Side-chain swaps in a nanobody against a Phenylobacterium cupin protein

The target is a cupin domain-containing protein from Phenylobacterium sp. All structures and outcomes here are computed, and none has been checked by experiment.

Target sequence: METQVLHLSQAAMVDWADRARPGAIKAEWFAGQSEGRLAKPLGITQFGVNLVTLKPGAYSALRHWHAAEDEFVHVLSGELVLIDDNGEHVLMTGSSAGFPAGVANGHHLVNRSDVPATYLAVGSRRPGEEAVTYPDEEMGVVRK

Starting nanobody: EVQLVESGGGLVQAGGSLRLSCVASGINIAGDPLAWYRQPPGNERDWVATIFLKYTNYADSVKGRFTVSRDNAKNTLYLQMNSLEPEDTATYYCWDDEEEIWGQGTLVTVSS

Folding the sequences together gives this model.
Amino acid sequence: METQVLHLSQAAMVDWADRARPGAIKAEWFAGQSEGRLAKPLGITQFGVNLVTLKPGAYSALRHWHAAEDEFVHVLSGELVLIDDNGEHVLMTGSSAGFPAGVANGHHLVNRSDVPATYLAVGSRRPGEEAVTYPDEEMGVVRK
Amino acid sequence: EVQLVESGGGLVQAGGSLRLSCVASGINIAGDPLAWYRQPPGNERDWVATIFLKYTNYADSVKGRFTVSRDNAKNTLYLQMNSLEPEDTATYYCWDDEEEIWGQGTLVTVSS
Repeated sequence: METQVLHLSQAAMVDWADRARPGAIKAEWFAGQSEGRLAKPLGITQFGVNLVTLKPGAYSALRHWHAAEDEFVHVLSGELVLIDDNGEHVLMTGSSAGFPAGVANGHHLVNRSDVPATYLAVGSRRPGEEAVTYPDEEMGVVRK
Repeated sequence: EVQLVESGGGLVQAGGSLRLSCVASGINIAGDPLAWYRQPPGNERDWVATIFLKYTNYADSVKGRFTVSRDNAKNTLYLQMNSLEPEDTATYYCWDDEEEIWGQGTLVTVSS
């Protein structure tokens, strides 16, 4: 079995608008988001690893927290603002943030700078055990 | 095995209605961004409708005529198609954006 190596070019990044969500939710928040999946094409199933670019003004997701899945982010370039239940926190290039499973701390990232930012998002996968809470949305908890 | 299976397609006269179903197995689609696409004969696959959580959106050509919905207890995505037109003739596919999988498609033919 040969070692699999993936080089994800900028052209392979998928804009939010080209996913199955054009205009479905807060399009102005996500129009500047693009994403490349790193773990899945390499056959990894126990956790996800995504490379995400946020243009100025773009958000990472609806603010949320996970019942069963850990989440980790690391800023590769640029600057992002982490918004969570404890306020706003600047993440610079090289900054990391972690969100342990089961901690009710709704979080997401936004690019409030004037240049694009790129970060690595890592999350564990616990199918059948997971629930996602969206504190700012009326839909409540989504069980997986 | 993980799969999405569409059903409910068929031949219908213009002005008629059809309800498409997309049943998922091997995965739980609750909370996933889900969509319907369609591929008219000899053309590219076009976006039709999206549902994520409580939010829905539609292509301009189907607004007011089509309704997307989901039943998480049945692990099923639906597309209610009313006031069908010959231009709606296509193979309809469901898509799970989180899992990045397509269904096999179901053919809808609208006769004049």

Numbering runs sequentially along each chain, not by an antibody scheme. The nanobody's CDR1 reaches the target's terminal K144, while CDR2 lies against target I25, L62, Y134 and M139. The acidic CDR3 meets target R19, R37 and K40, and all three loops touch the target loop running from R19 to K26. Each candidate is built on the working design, the best so far, and compared with it.

The first candidate carries D32S and Y55K. Binder D32 forms a salt bridge with target K144, and binder Y55 rests on target I25 and E137, hydrogen bonding to the latter. The variant is predicted to be a weaker binder than the starting design. It has no reliable pose, but losing a charge pair and an aromatic ring together could explain the decline.

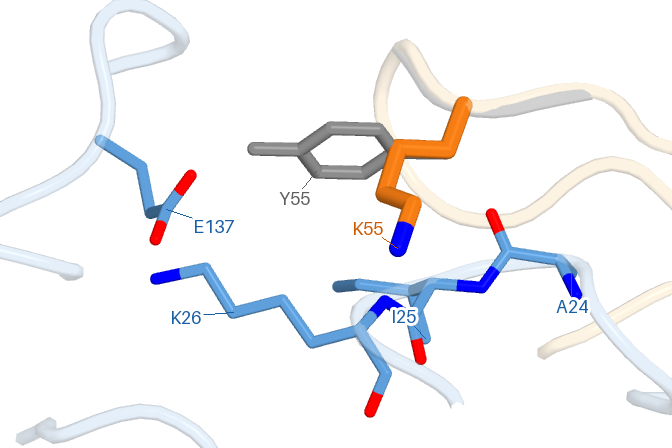
Y55K laid onto the earlier pose near target I25, K26 and E137, with the old side chain gray, the new one orange and target residues blue. These views use one predicted model apiece and draw its polar contacts as dashes; some don't hold up in repeat predictions, and the text doesn't count them.

Next come F52S and L53R in CDR2, where F52 contacts target I25 and L62, and L53 contacts target Y134 and M139. This one is a drop, predicted to bind far worse. The model cannot place it with confidence. A small polar group and a charge probably make poor covers for this hydrophobic surface.

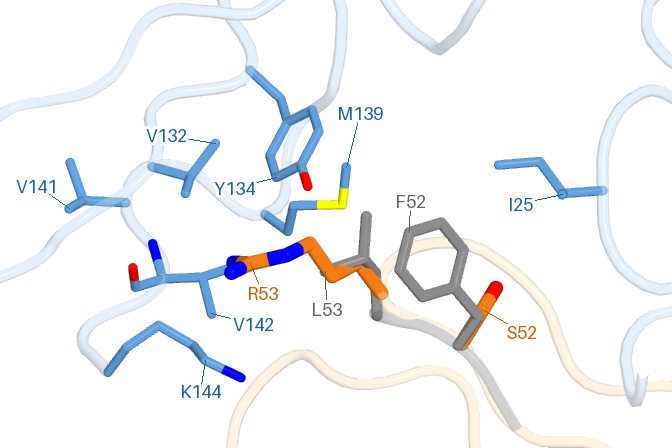
F52S and L53R laid onto the earlier pose near target I25, Y134 and M139.

Another candidate pairs L53F, at the same Y134 and M139 contact, with K54R, replacing a lysine that forms a salt bridge with target E138. The prediction flags a large affinity loss, and no dependable pose emerges. Both swaps keep their chemical class, so shape may be the trouble, though either could be responsible.

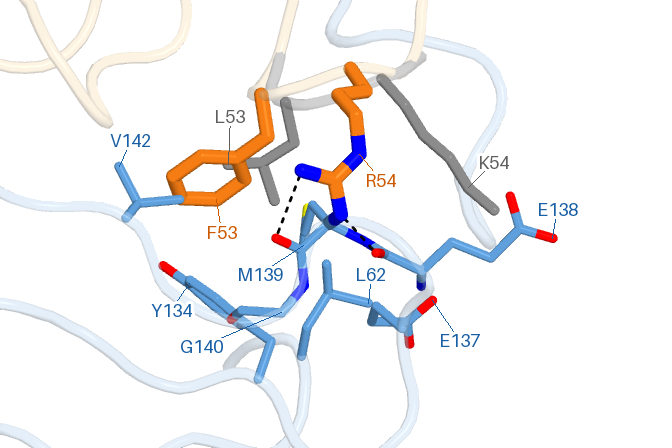
L53F and K54R with target Y134, E138 and M139.

L53M tries a flexible side chain against target Y134 and M139. It comes with N57D, where the asparagine touches target G23 and hydrogen bonds to its backbone. Together they shift predicted binding sharply for the worse, leaving the pose uncertain. Methionine lacks leucine's branched shape, and aspartate cannot donate a hydrogen bond as the amide can; either might matter.

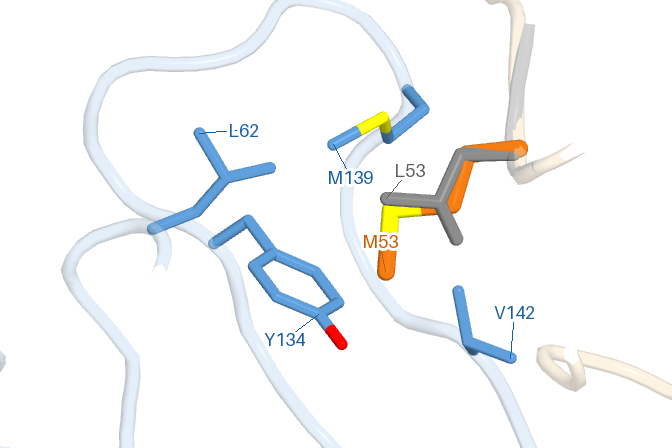
L53M laid onto the earlier pose near target L62, Y134 and M139.

N28D changes a CDR1 residue lying against target K144, while N57H changes the contact with target G23. Against the working design, the pair likely loses on binding by a wide margin. With no trustworthy pose, the cause stays open, although histidine may fit poorly beside the target's loop backbone.

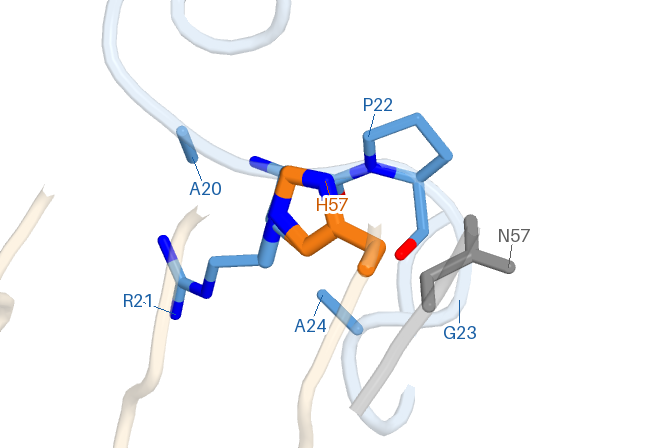
N57H beside the target loop from A20 to A24.

F52W enlarges the ring on target I25 and L62, and E98Y replaces a CDR3 glutamate whose backbone hydrogen bonds to target R37. The predicted consequence for complex formation is a gain, and this becomes the working design. W52 keeps the old contacts and reaches target W16 and F30 as well. Y98 retains the backbone bond and lies against target R125, hydrogen bonding to it. Elsewhere, framework W47 gains a bond to the target's A20 backbone, while binder N57 leaves G23. Fuller coverage of the hydrophobic patch is a plausible reason for the gain, but Y98 may contribute too.

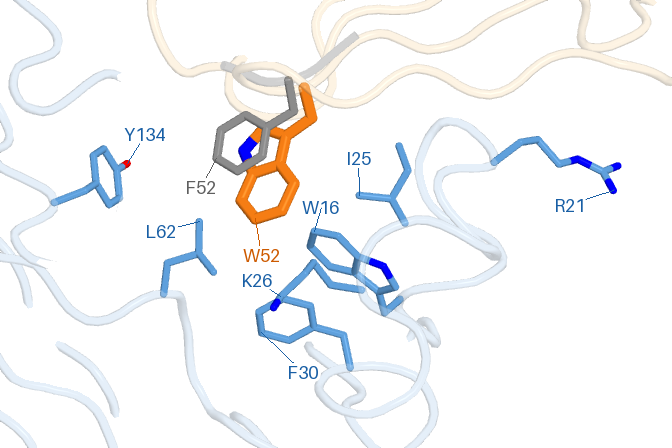
F52W among target W16, I25, F30 and L62.

The next swaps are D97K and E100D. Binder D97 touches target R19 and A20, with a salt bridge to R19 and a backbone bond to R37, and binder E100 forms a salt bridge with R37. This variant is a weaker binder than the working design in the prediction. K97 keeps the backbone bond and touches target W16, while D100 pairs with R19 instead of R37. Binder W47 and T50 lose their bonds to the A20 backbone. A positive charge near these arginines may unsettle the neighboring loop contacts.

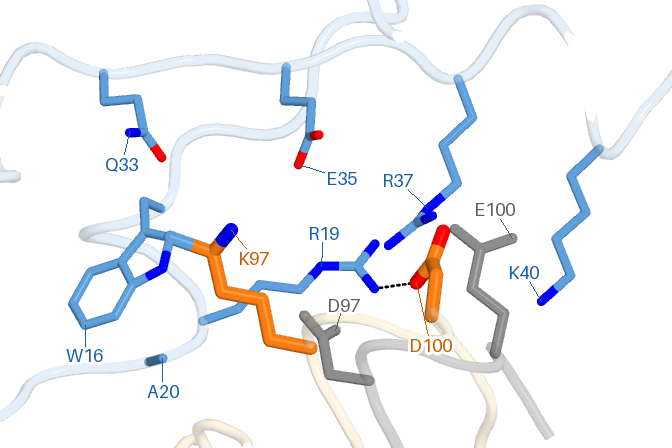
D97K and E100D with target W16, R19, A20 and R37.

T50F replaces a threonine that touches target A20 and P22 and hydrogen bonds to the A20 backbone. Alongside it, D97Y replaces the partner of target R19. The pair is a drop, with far worse predicted binding and no settled pose. Two large rings may crowd the loop while removing polar links to it.

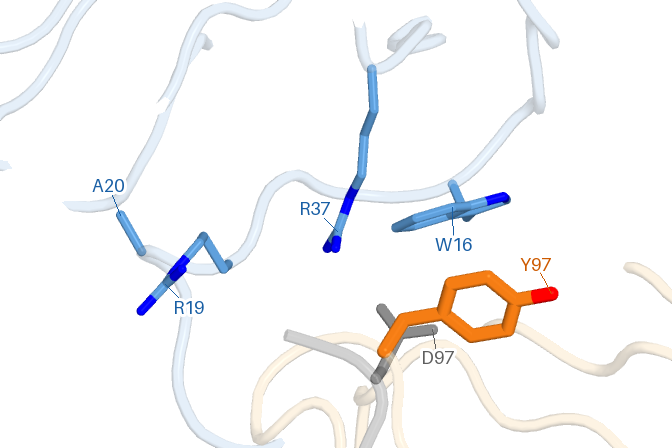
D97Y near target W16, R19, A20 and R37.

N28Y and Y55R follow. Binder N28 now hydrogen bonds to the target's R143 backbone and to K144, while Y55 lies on target I25 and K26 and bonds to E137. The model flags a large affinity loss and finds no convincing pose. Arginine could in principle pair with E137, but it may suit the neighboring I25 and K26 poorly. Tyrosine may also be too bulky at position 28.

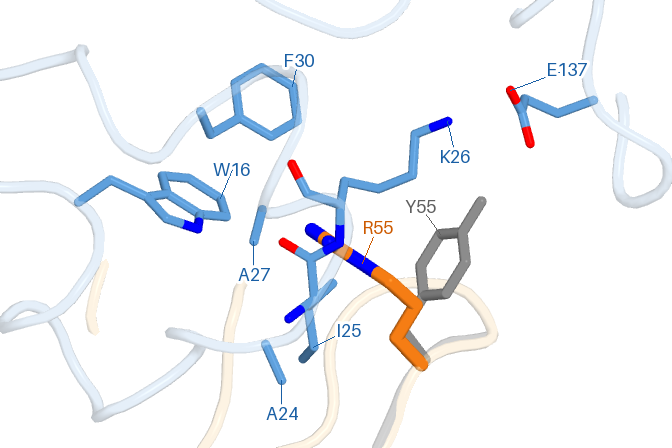
Y55R laid onto the earlier pose near target I25, K26 and E137.

A30G trims a residue whose backbone bonds to target K144, and Y98E restores the original glutamate in place of the tyrosine on target R125. These swaps leave predicted binding about where it was, and neither is carried forward. G30 only grazes target V142 to K144, and binder N28 loses its backbone bond to K144. E98 keeps its backbone bond to R37 and adds a salt bridge there, perhaps offsetting the lost R125 contact. The tie hints that W52 mattered more than Y98 earlier, although A30G clouds the comparison.

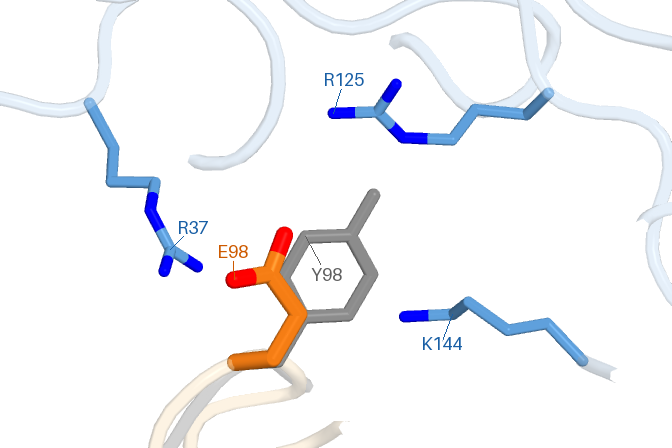
Y98E with target R37, R125 and K144.

W52S removes the ring covering target W16, I25, F30 and L62, and D97T removes the charge facing target R19. Against the working design, this candidate likely loses heavily on binding. Its placement is unresolved, but the result fits the earlier serine at position 52 and the other replacements of D97.

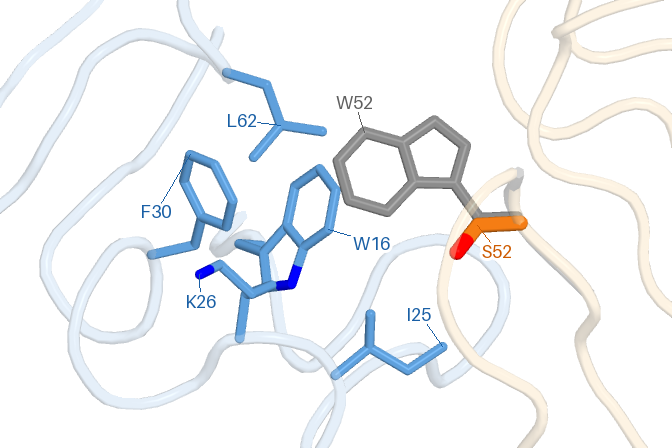
W52S laid onto the earlier pose near target W16, I25, F30 and L62.

N28D returns at the contact with target R143 and K144, this time with T56L, at a position that only brushes target I25. The computed consequence is a large loss. L56 gains no real contact, and D28 still touches K144 but makes neither of the asparagine's hydrogen bonds. Binder A30 and D97 also lose their backbone bonds to K144 and R37. The amide at position 28 may hold the target's tail in a way that a complementary charge cannot.

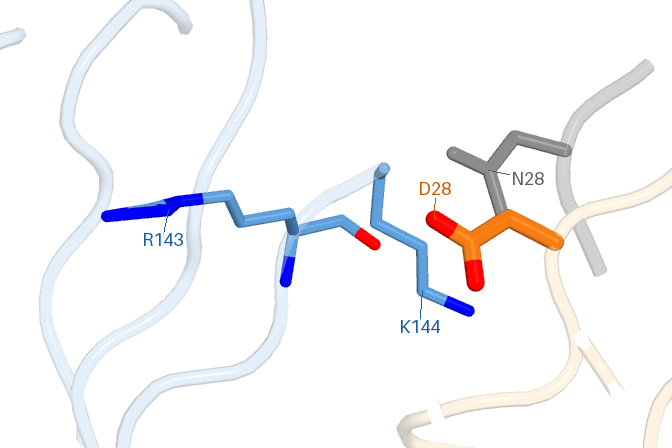
N28D beside target R143 and K144.

A35P changes an alanine resting on target A20, and D97S shortens and neutralizes the partner of target R19. The variant is expected to be a much weaker binder than the working design. P35 makes no lasting contact, and S97 touches R19 without a salt bridge. Binder W47 also loses its bond to the A20 backbone. The missing charge probably hurts, and proline may distort the binder's own backbone.

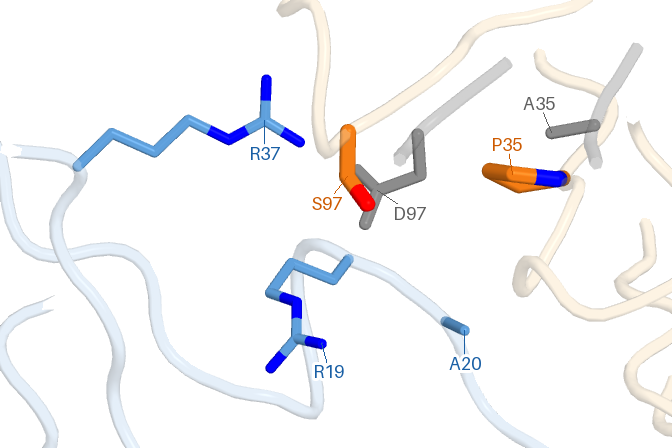
A35P and D97S with target R19, A20 and R37.

I29T and P33L both fall in CDR1. I29 only skims target K144, and P33, which touched target R21 at the start, has no consistent contact in the working design. This one is a keeper, predicted to bind far better, and becomes the working design. T29 stays clear of the target, whereas L33 nestles against target W16, R19, A20 and P22. Binder T50 and D97 give up their packing on A20, and N28 loses its backbone bond to K144. The contacts suggest that leucine fills unused space beside the loop, though neither swap is tested alone.

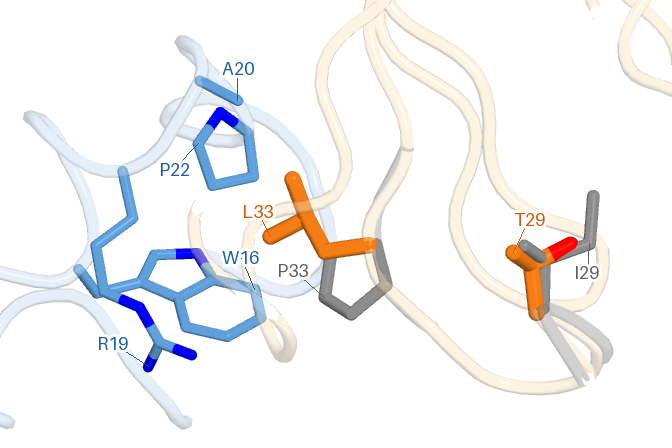
I29T and P33L with target W16, R19, A20 and P22.

L33D puts a charge at that contact with target W16 and the loop, while Y55W replaces the tyrosine that lies on target I25 and K26 and bonds to E137. The prediction flags a large affinity loss, with no credible pose. Burying a carboxylate is probably costly, and tryptophan lacks the hydroxyl that can reach E137.

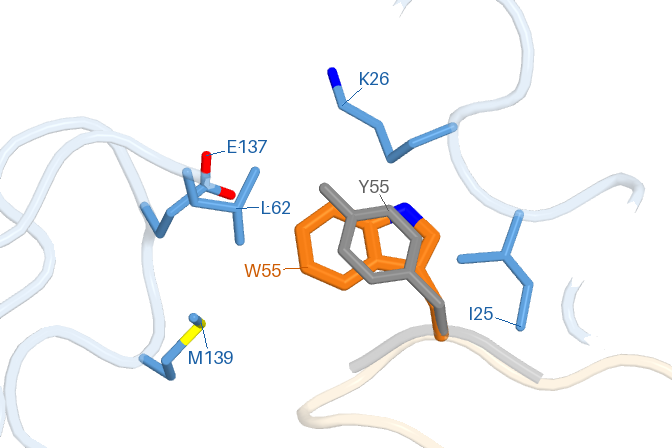
Y55W laid onto the earlier pose near target I25, K26 and E137.

The best design overall carries I29T, P33L, F52W and E98Y. It is predicted to bind far better than the starting nanobody, with a confidently modelled interface.

Final nanobody: EVQLVESGGGLVQAGGSLRLSCVASGINTAGDLLAWYRQPPGNERDWVATIWLKYTNYADSVKGRFTVSRDNAKNTLYLQMNSLEPEDTATYYCWDDYEEIWGQGTLVTVSS

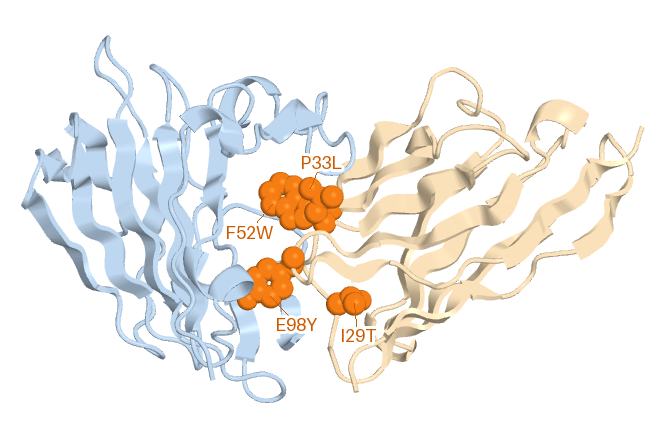
The final complex, with the target pale blue, the binder pale orange and side chains that differ from the start as orange spheres.

The predictions favor a binder that covers the target's hydrophobic surface with well-fitted side chains: tryptophan at 52 over target W16, I25, F30 and L62, leucine at 33 between W16 and the R19 to P22 loop, and leucine at 53 on Y134 and M139. Tyrosine at 55 combines packing on I25 and K26 with a hydrogen bond to E137.

Around that core, they favor binder N28, W47, T50 and N57 bonding to the target's backbone, and acidic side chains facing its basic ones: D32 at K144, D97 at R19 and R37, E99 at K40 and E100 at R37. Position 98 appears to accept either tyrosine or glutamate. Since the swaps come in pairs, individual blame is uncertain, but the predictions argue against small polar or charged residues on the hydrophobic surface, bulky rings at 28 or 50, replacing L53 or Y55 even with similar residues, and giving up the negative charge at 97.